User: The target is a nuclease from Bacillota: MNEARIEQRLNKKVKEHGGLAIKFVSPGFAGVPDRLVLFNGSKIAFAELKAPAKKLRLLQQKRKKQLEELGFKVYKIDSYEAVDRMLEEMVT

The starting minibinder is: NNNNGNKSTPAARAEIKARVKRIAPRMKVVLKAAPDDELIQALVKVLAEVAKDADRSDNARDAREKLTIIEIILARLERKIARDQ

Predicted starting complex, target first:
């Protein structure tokens, strides 16, 4: 299992549920999760895509907490199961 | 709308500039309320980057995505500041 296969599942599953996954390309977003996921009903989450067994770096952890304090859901996506779990929470 | 995969047409550059102009005063308000907030500082930096690059023939899609993300986060920051006052 590698990051590219996890990314493919994320994009496929989000699209299958009528959503949109936007990848950030700007390095100026230091520590901010690298994806925004949108679903119908104004449902929105941030997602950080990681290879299996990779941990969030300290700055990523800080940004995650800041975004969660603002009311955003922030997911660490490091497996197919993590993708599926996010979808269950966002789509229901 | 002869966009070819969101290339930087003159119309796309004008719209990006207009979005920056609408976002900038809102960003100044939240920055003034929390000048040491590192997330706000990062958003300000990205907004300035988009503004500086708006005249280039580069990637209008990337600029639009960045501005959309800035607006989404900015809206939540504005609500938090209003609630905290």
């Amino acid at each position: 299992m590698n990051e590219a296969r996890i990314e493919q599942r994320l994009n496929k599953k989000v699209k299958e549920h009528g959503g949109l996954a936007i990848k950030f390309v700007s390095p100026g977003f230091a520590g901010v999760p690298d994806r925004l996921v949108l679903f119908n009903g104004s449902k929105i989450a941030f997602a950080e895509l990681k290879a299996p067994a990779k941990k969030l770096r300290l700055l990523q952890q800080k940004r995650k907490k800041q975004l969660e304090e603002l009311g955003f859901k922030v997911y660490k996506i490091d497996s197919y199961e993590a993708v599926d779990r996010m979808l269950e929470e966002m789509v229901t | 709308n002869n966009n070819n995969g969101n290339k930087s047409t003159p119309a796309a550059r004008a719209e990006i500039k207009a979005r920056v102009k609408r976002i900038a005063p809102r960003m100044k308000v939240v920055l003034k309320a929390a000048p040491d907030d590192e997330l706000i500082q990062a958003l300000v930096k990205v907004l300035a980057e988009v503004a500086k690059d708006a005249d280039r023939s580069d990637n209008a899609r990337d600029a639009r995505e960045k501005l959309t993300i800035i607006e989404i986060i900015l809206a939540r920051l504005e609500r938090k500041i209003a609630r905290d006052q």

Where do they meet?

Advisor: Binder helix 3 lies across a hydrophobic patch that includes target Phe24, Phe29, Ile44, Phe46, Leu67, Leu70 and Phe72. Helix 2 meets the target loop around Gly28 and a polar edge formed by Lys62, Arg63 and Gln66. All structures and effects here are computed, not measured, so real binding may differ.

User: If we swap in Glu38Tyr + Ile69Trp, does the binder hold on any differently?

Advisor: Yes, its predicted hold weakens. Binder Glu38 forms salt bridges with target Lys62 and Arg63, while Ile69 rests against target Phe24 and Phe29. The variant cannot be placed reliably. Lost charge, added bulk or both could be responsible.

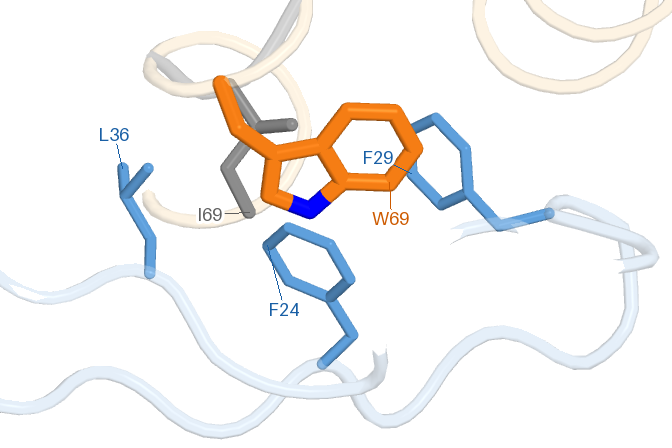
Ile69Trp is overlaid on the earlier pose, with the old side chain gray, the new one orange, and target Phe24, Phe29 and Leu36 blue. Dashes in these pictures mark polar contacts in a single prediction; some don't hold up in repeat predictions, and the text doesn't count them.

User: Does Ala42Asn + Arg76Tyr disrupt association?

Advisor: Yes, severely, the prediction says. Binder Ala42 only grazes target Gly28, but Arg76 hydrogen-bonds to the target backbone at Leu70 and Gly71 and leans on Leu70 and Phe72. Tyrosine probably cannot reproduce that, though with paired changes and no trustworthy arrangement, the cause stays open.

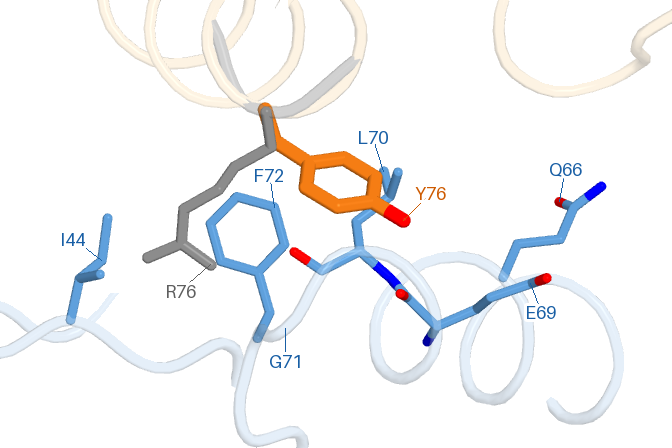
Arg76Tyr is overlaid on the earlier pose near target Leu70, Gly71 and Phe72.

User: If built, would Glu49Gln beat the best design so far?

Advisor: Probably not; it is expected to fall short. Binder Glu49, on helix 2, only brushes target Ser26, and the neutral variant's placement is uncertain. So faint a contact does not explain the loss.

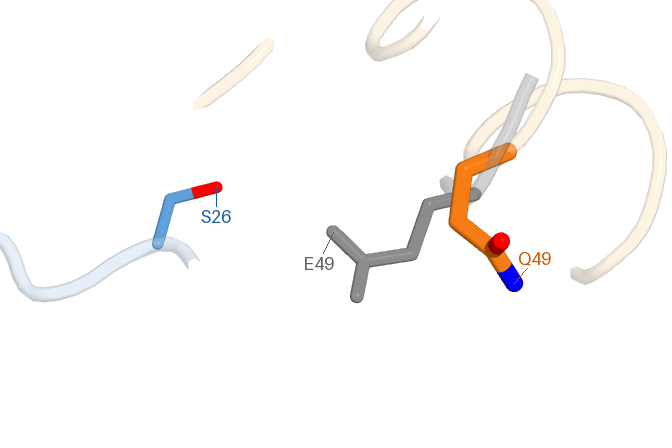
Glu49Gln is shown beside target Ser26.

User: Is Ile70Val something I'd regret ordering?

Advisor: Not really; predicted binding is about the same. Binder Ile70, on helix 3, sits against target Phe29, which the shorter valine hardly reaches. That contact seems dispensable, but without a gain, isoleucine stays.

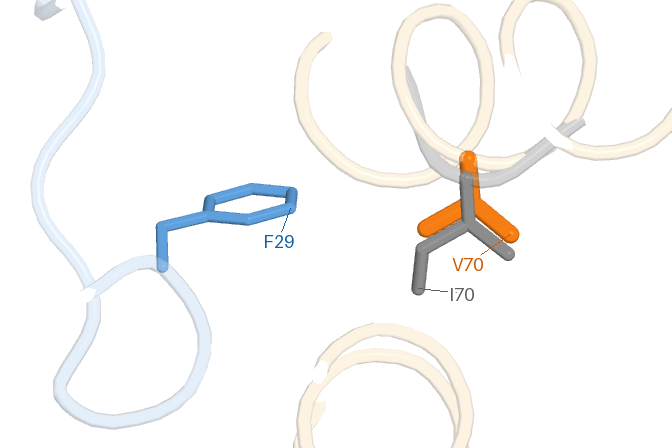
Ile70Val is shown beside target Phe29.

User: How does Arg76Leu compare in affinity with the best design so far?

Advisor: Its computed affinity is lower. No dependable binding position emerges. Leucine is hydrophobic, but its side chain cannot hydrogen-bond to the backbone of target Leu70 and Gly71, which suggests that arginine's reach and polar tip matter here.

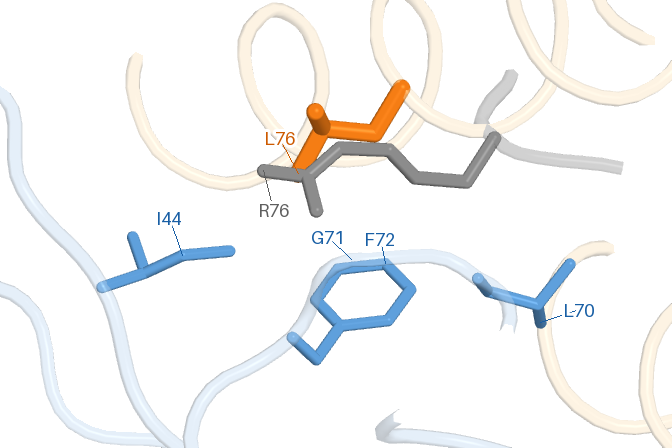
Arg76Leu is shown with target Ile44, Leu70, Gly71 and Phe72.

User: With Glu38Asp swapped in, does the hold differ?

Advisor: Yes, the binder is predicted to hold on far better. On helix 2, Asp38 keeps the salt bridges to target Lys62 and Arg63 and adds a hydrogen bond to target Gln66. The same charge on a shorter, less flexible side chain apparently fits this polar edge more closely. This becomes the best design so far.

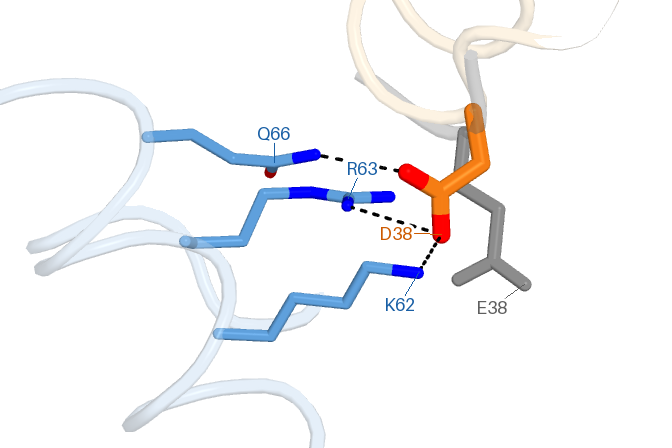
Glu38Asp is shown with target Lys62, Arg63 and Gln66.

User: Does adding Lys66Ser + Ile72Trp disrupt association?

Advisor: Yes, modelled association is much worse. In the Asp38 design, binder Lys66 lies against target Phe29, and Ile72 against target Ile44 and Phe72. The variant has no convincing placement. Serine may give up packing, or tryptophan may crowd the patch; this step cannot separate them.

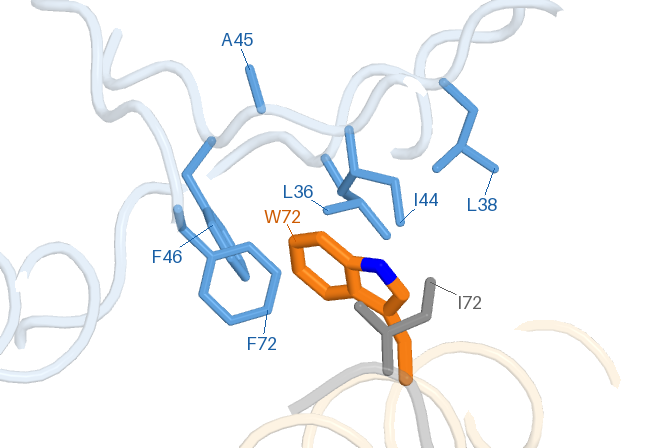
Ile72Trp is overlaid on the earlier pose near target Leu36, Leu38, Ile44 and Phe72.

User: Would Leu39Tyr + Ile73Tyr, once built, beat the best design so far?

Advisor: Probably not; it is predicted to fall far short. Binder Leu39 touches target Gln66, and Ile73 nestles against target Phe46 and Leu67. Where the variant would sit is unclear, but either bulky, polar-tipped ring could obstruct the fit.

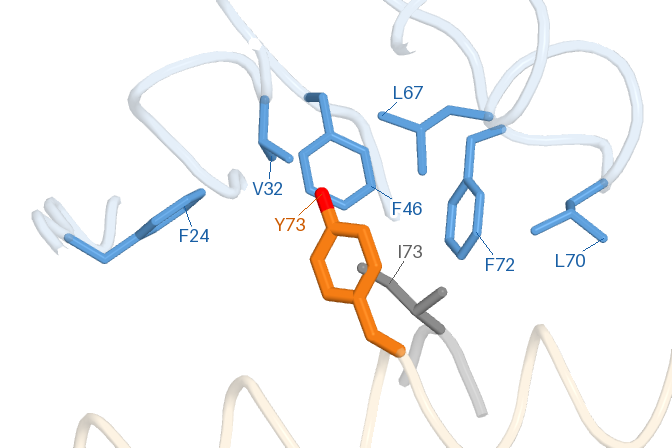
Ile73Tyr is overlaid on the earlier pose near target Phe24, Phe46, Leu67 and Leu70.

User: Would I regret ordering Lys52Glu?

Advisor: Probably; predicted binding gets worse. Binder position 52, on helix 2, has no consistent contact with the target as either lysine or glutamate, so the contacts do not explain the cost of reversing its charge.

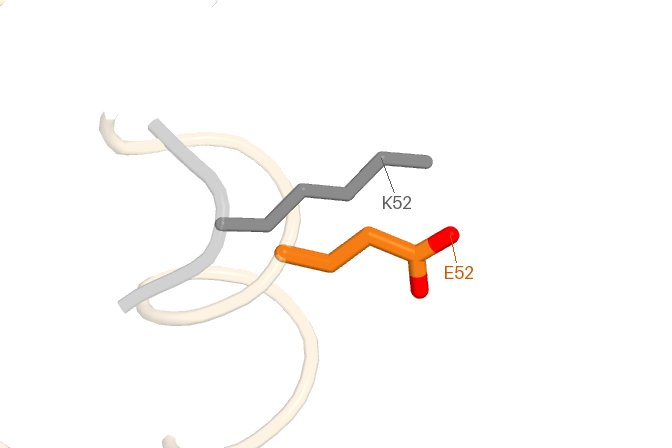
Lys52Glu is shown with no target residue near enough to draw.

User: How does the affinity of Leu39Val + Leu77Met compare?

Advisor: It is expected to match the best design so far closely. Binder Val39 still meets target Gln66, and Met77 still meets target Leu70. Elsewhere, target Phe29 gains binder Ala42 but loses Val46 and Ile69. Binder Ile69 picks up target Leu36, and binder Lys80 leaves target Leu70. These shifts may cancel out, and neither change is kept.

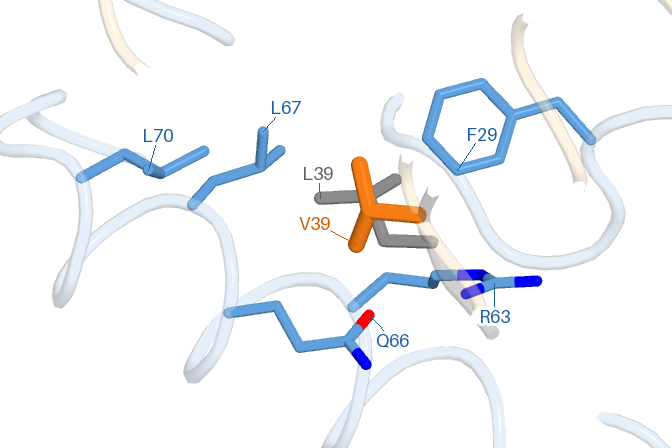
Leu39Val is shown with target Arg63, Gln66 and Leu70.

User: If we swap in Asp37Thr + Ile70Val, is the hold any different?

Advisor: Yes, the modelled hold is weaker. Binder Asp37, in a loop, skims target Gln66, whereas threonine makes no lasting contact. Binder Val70 rests on target Phe29, which Ile70 only grazes in this design. Valine's earlier neutrality casts suspicion on Asp37Thr, but the background differs, so that is unproven.

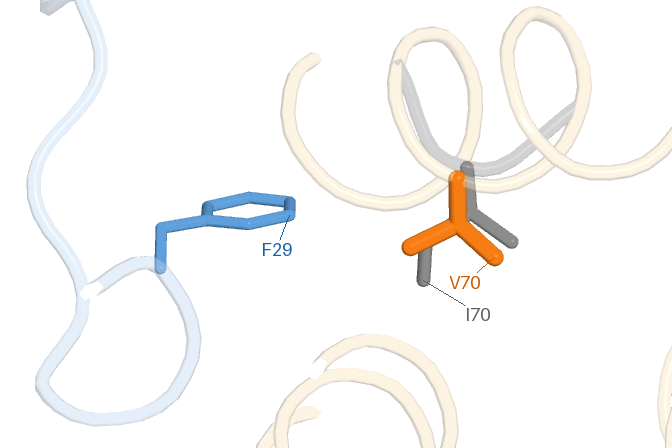
Ile70Val is shown next to target Phe29.

User: Does Ala42His disrupt association?

Advisor: Yes, predicted association suffers. Binder Ala42 scarcely reaches target Gly28 and Arg63. Histidine hydrogen-bonds to the backbone of target Gly28 and Ala30 and presses against Gly28 and Phe29. These added contacts do not explain the loss; burying a larger, polar ring might cost more than they return.

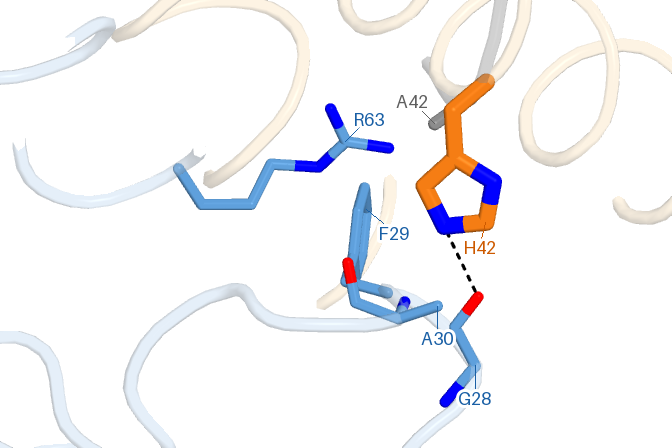
Ala42His is shown with target Gly28, Phe29, Ala30 and Arg63.

User: Would Ile73Tyr alone beat the best design so far?

Advisor: Probably not; computed binding falls far short. Isoleucine fits against target Phe46 and Leu67, while the tyrosine variant finds no reliable seat. This spot likely lacks room for the ring or a partner for its hydroxyl. The change is damaging even without Leu39Tyr, whose own effect remains unknown.

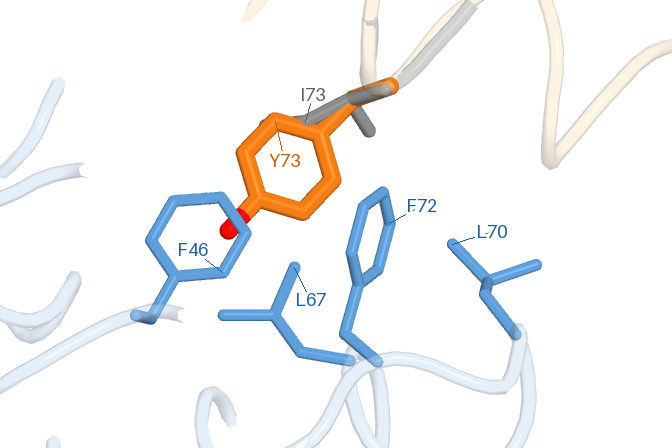
Ile73Tyr is overlaid on the earlier pose near target Phe46, Leu67, Leu70 and Phe72.

User: Is Ile69Val an order I'd regret?

Advisor: No, it improves predicted binding. Binder Val69 retains target Phe24 and Phe29 and adds Leu36. Binder Val46 also reaches target Ser26, and binder Lys66 hydrogen-bonds to the backbone of target Val25. A slightly smaller side chain may let the helices settle closer. Val69 is carried forward with Asp38.

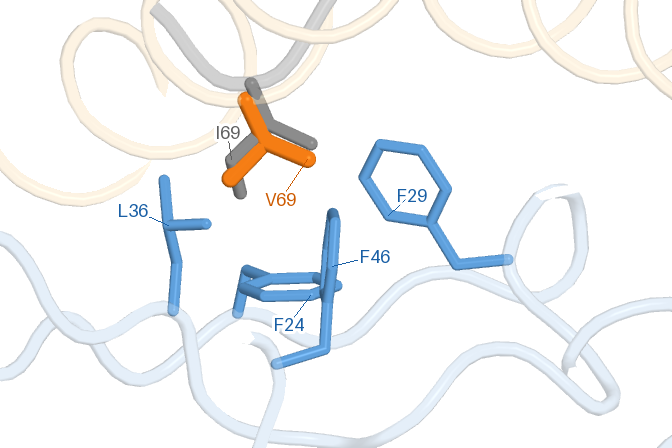
Ile69Val is shown with target Phe24, Phe29, Leu36 and Phe46.

User: How does Val46Met compare with that design in affinity?

Advisor: It is predicted to fall short. Binder Val46 fits against the target loop at Ser26, Gly28 and Phe29; methionine keeps only Ser26. Binder Ala42 gains target Phe29, but Val69 loses it, and the Lys66 hydrogen bond disappears. The loop seems to prefer a compact, branched side chain.

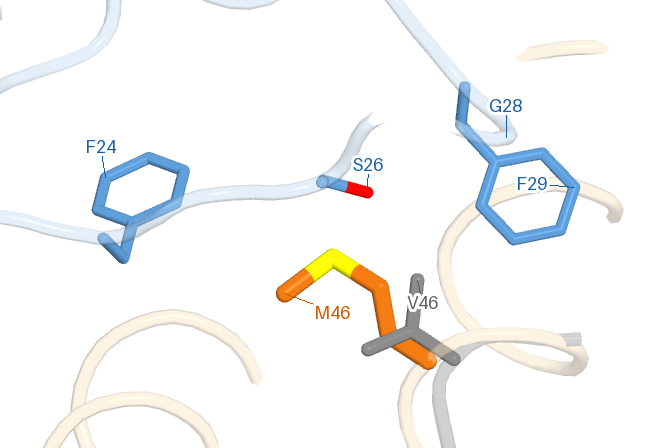
Val46Met is shown with target Phe24, Ser26, Gly28 and Phe29.

User: Does swapping in Glu65Leu alter the hold?

Advisor: Not really; the expected hold is much as before. Binder Leu65 keeps glutamate's contact with target Ile22 and adds Phe24. Binder Lys66 trades its hydrogen bond for packing against target Ser26, which binder Val46 leaves, and binder Ile70 gains target Phe29. The exchanges appear to balance, so Glu65 stays.

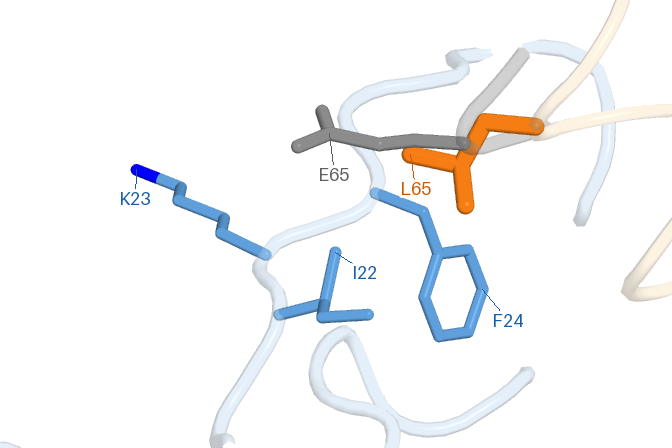
Glu65Leu is shown with target Ile22, Lys23 and Phe24.

User: Does Asp38Glu + Arg76Gly disrupt association?

Advisor: Yes, modelled association drops sharply. Binder Glu38 keeps the salt bridges but loses hydrogen bonds to target Arg63 and Gln66. Binder Gly76 gives up arginine's bonds to the target backbone and hardly meets Leu70 and Phe72. Binder Lys66 loses its hydrogen bond too. Earlier steps suggest both changes hurt, in unknown shares.

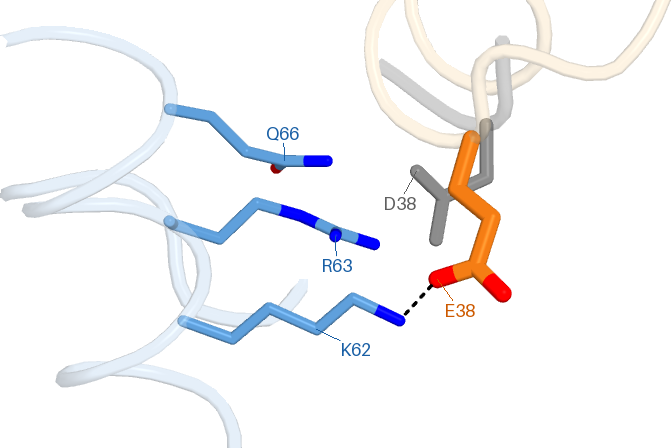
Asp38Glu is shown with target Lys62, Arg63 and Gln66.

User: If built, would Lys52Glu + Ile72Val beat the best design so far?

Advisor: Most likely, yes, according to the prediction. Binder Val72 keeps isoleucine's contacts with target Leu36, Ile44 and Phe72 but releases target Leu38, while binder Thr68 gains target Ile22. Binder Glu52 still has no regular partner. Since Lys52Glu alone hurts in an earlier design, valine is the likelier contributor, though no step isolates it. Both changes are kept.

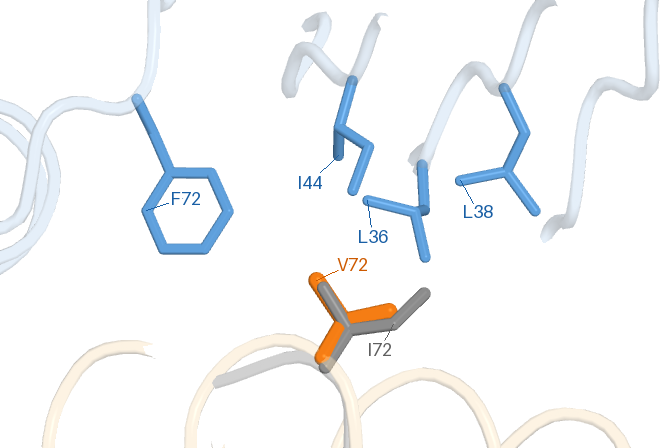
Ile72Val is shown with target Leu36, Leu38, Ile44 and Phe72.

User: Which design is best overall?

Advisor: The one carrying Glu38Asp + Lys52Glu + Ile69Val + Ile72Val, which has a confidently modelled interface and is predicted to bind far better than the start: NNNNGNKSTPAARAEIKARVKRIAPRMKVVLKAAPDDDLIQALVKVLAEVAEDADRSDNARDAREKLTVIEVILARLERKIARDQ

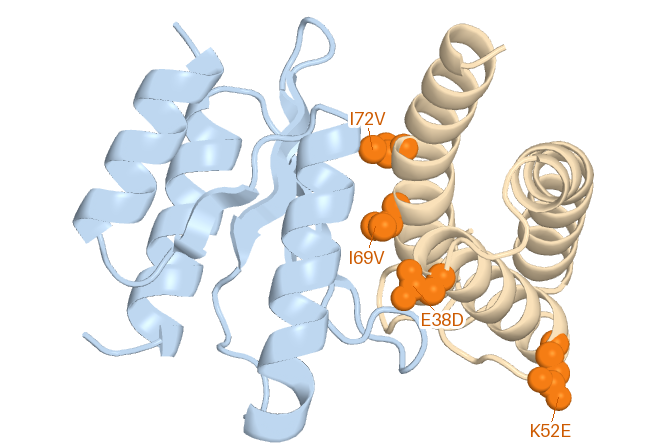
The final complex shows the target pale blue, the binder pale orange, and side chains that differ from the start as orange spheres.

User: What does this target want from a binder?

Advisor: At the polar edge, the predictions favor a short acid, binder Asp38, facing target Lys62, Arg63 and Gln66. They also favor binder Arg76, which combines packing with hydrogen bonds to the target backbone at Leu70 and Gly71.

Across the hydrophobic surface, they favor compact, branched binder side chains: Val46 against the target's Phe29 loop, Val69 against target Phe24, Phe29 and Leu36, Ile73 against target Phe46 and Leu67, and probably Val72 against target Ile44 and Phe72. Binder positions 39, 65, 70 and 77 appear to tolerate modest hydrophobic replacements without benefit.

The predictions argue against replacing Arg76, neutralizing Glu49, which ends up hydrogen-bonded to target Ser26, or adding bulk at binder positions 42, 46 and 73. Tryptophan at 69 or 72 is suspect too, though seen only in paired changes. A close fit seems to matter more here than a larger side chain or extra contacts.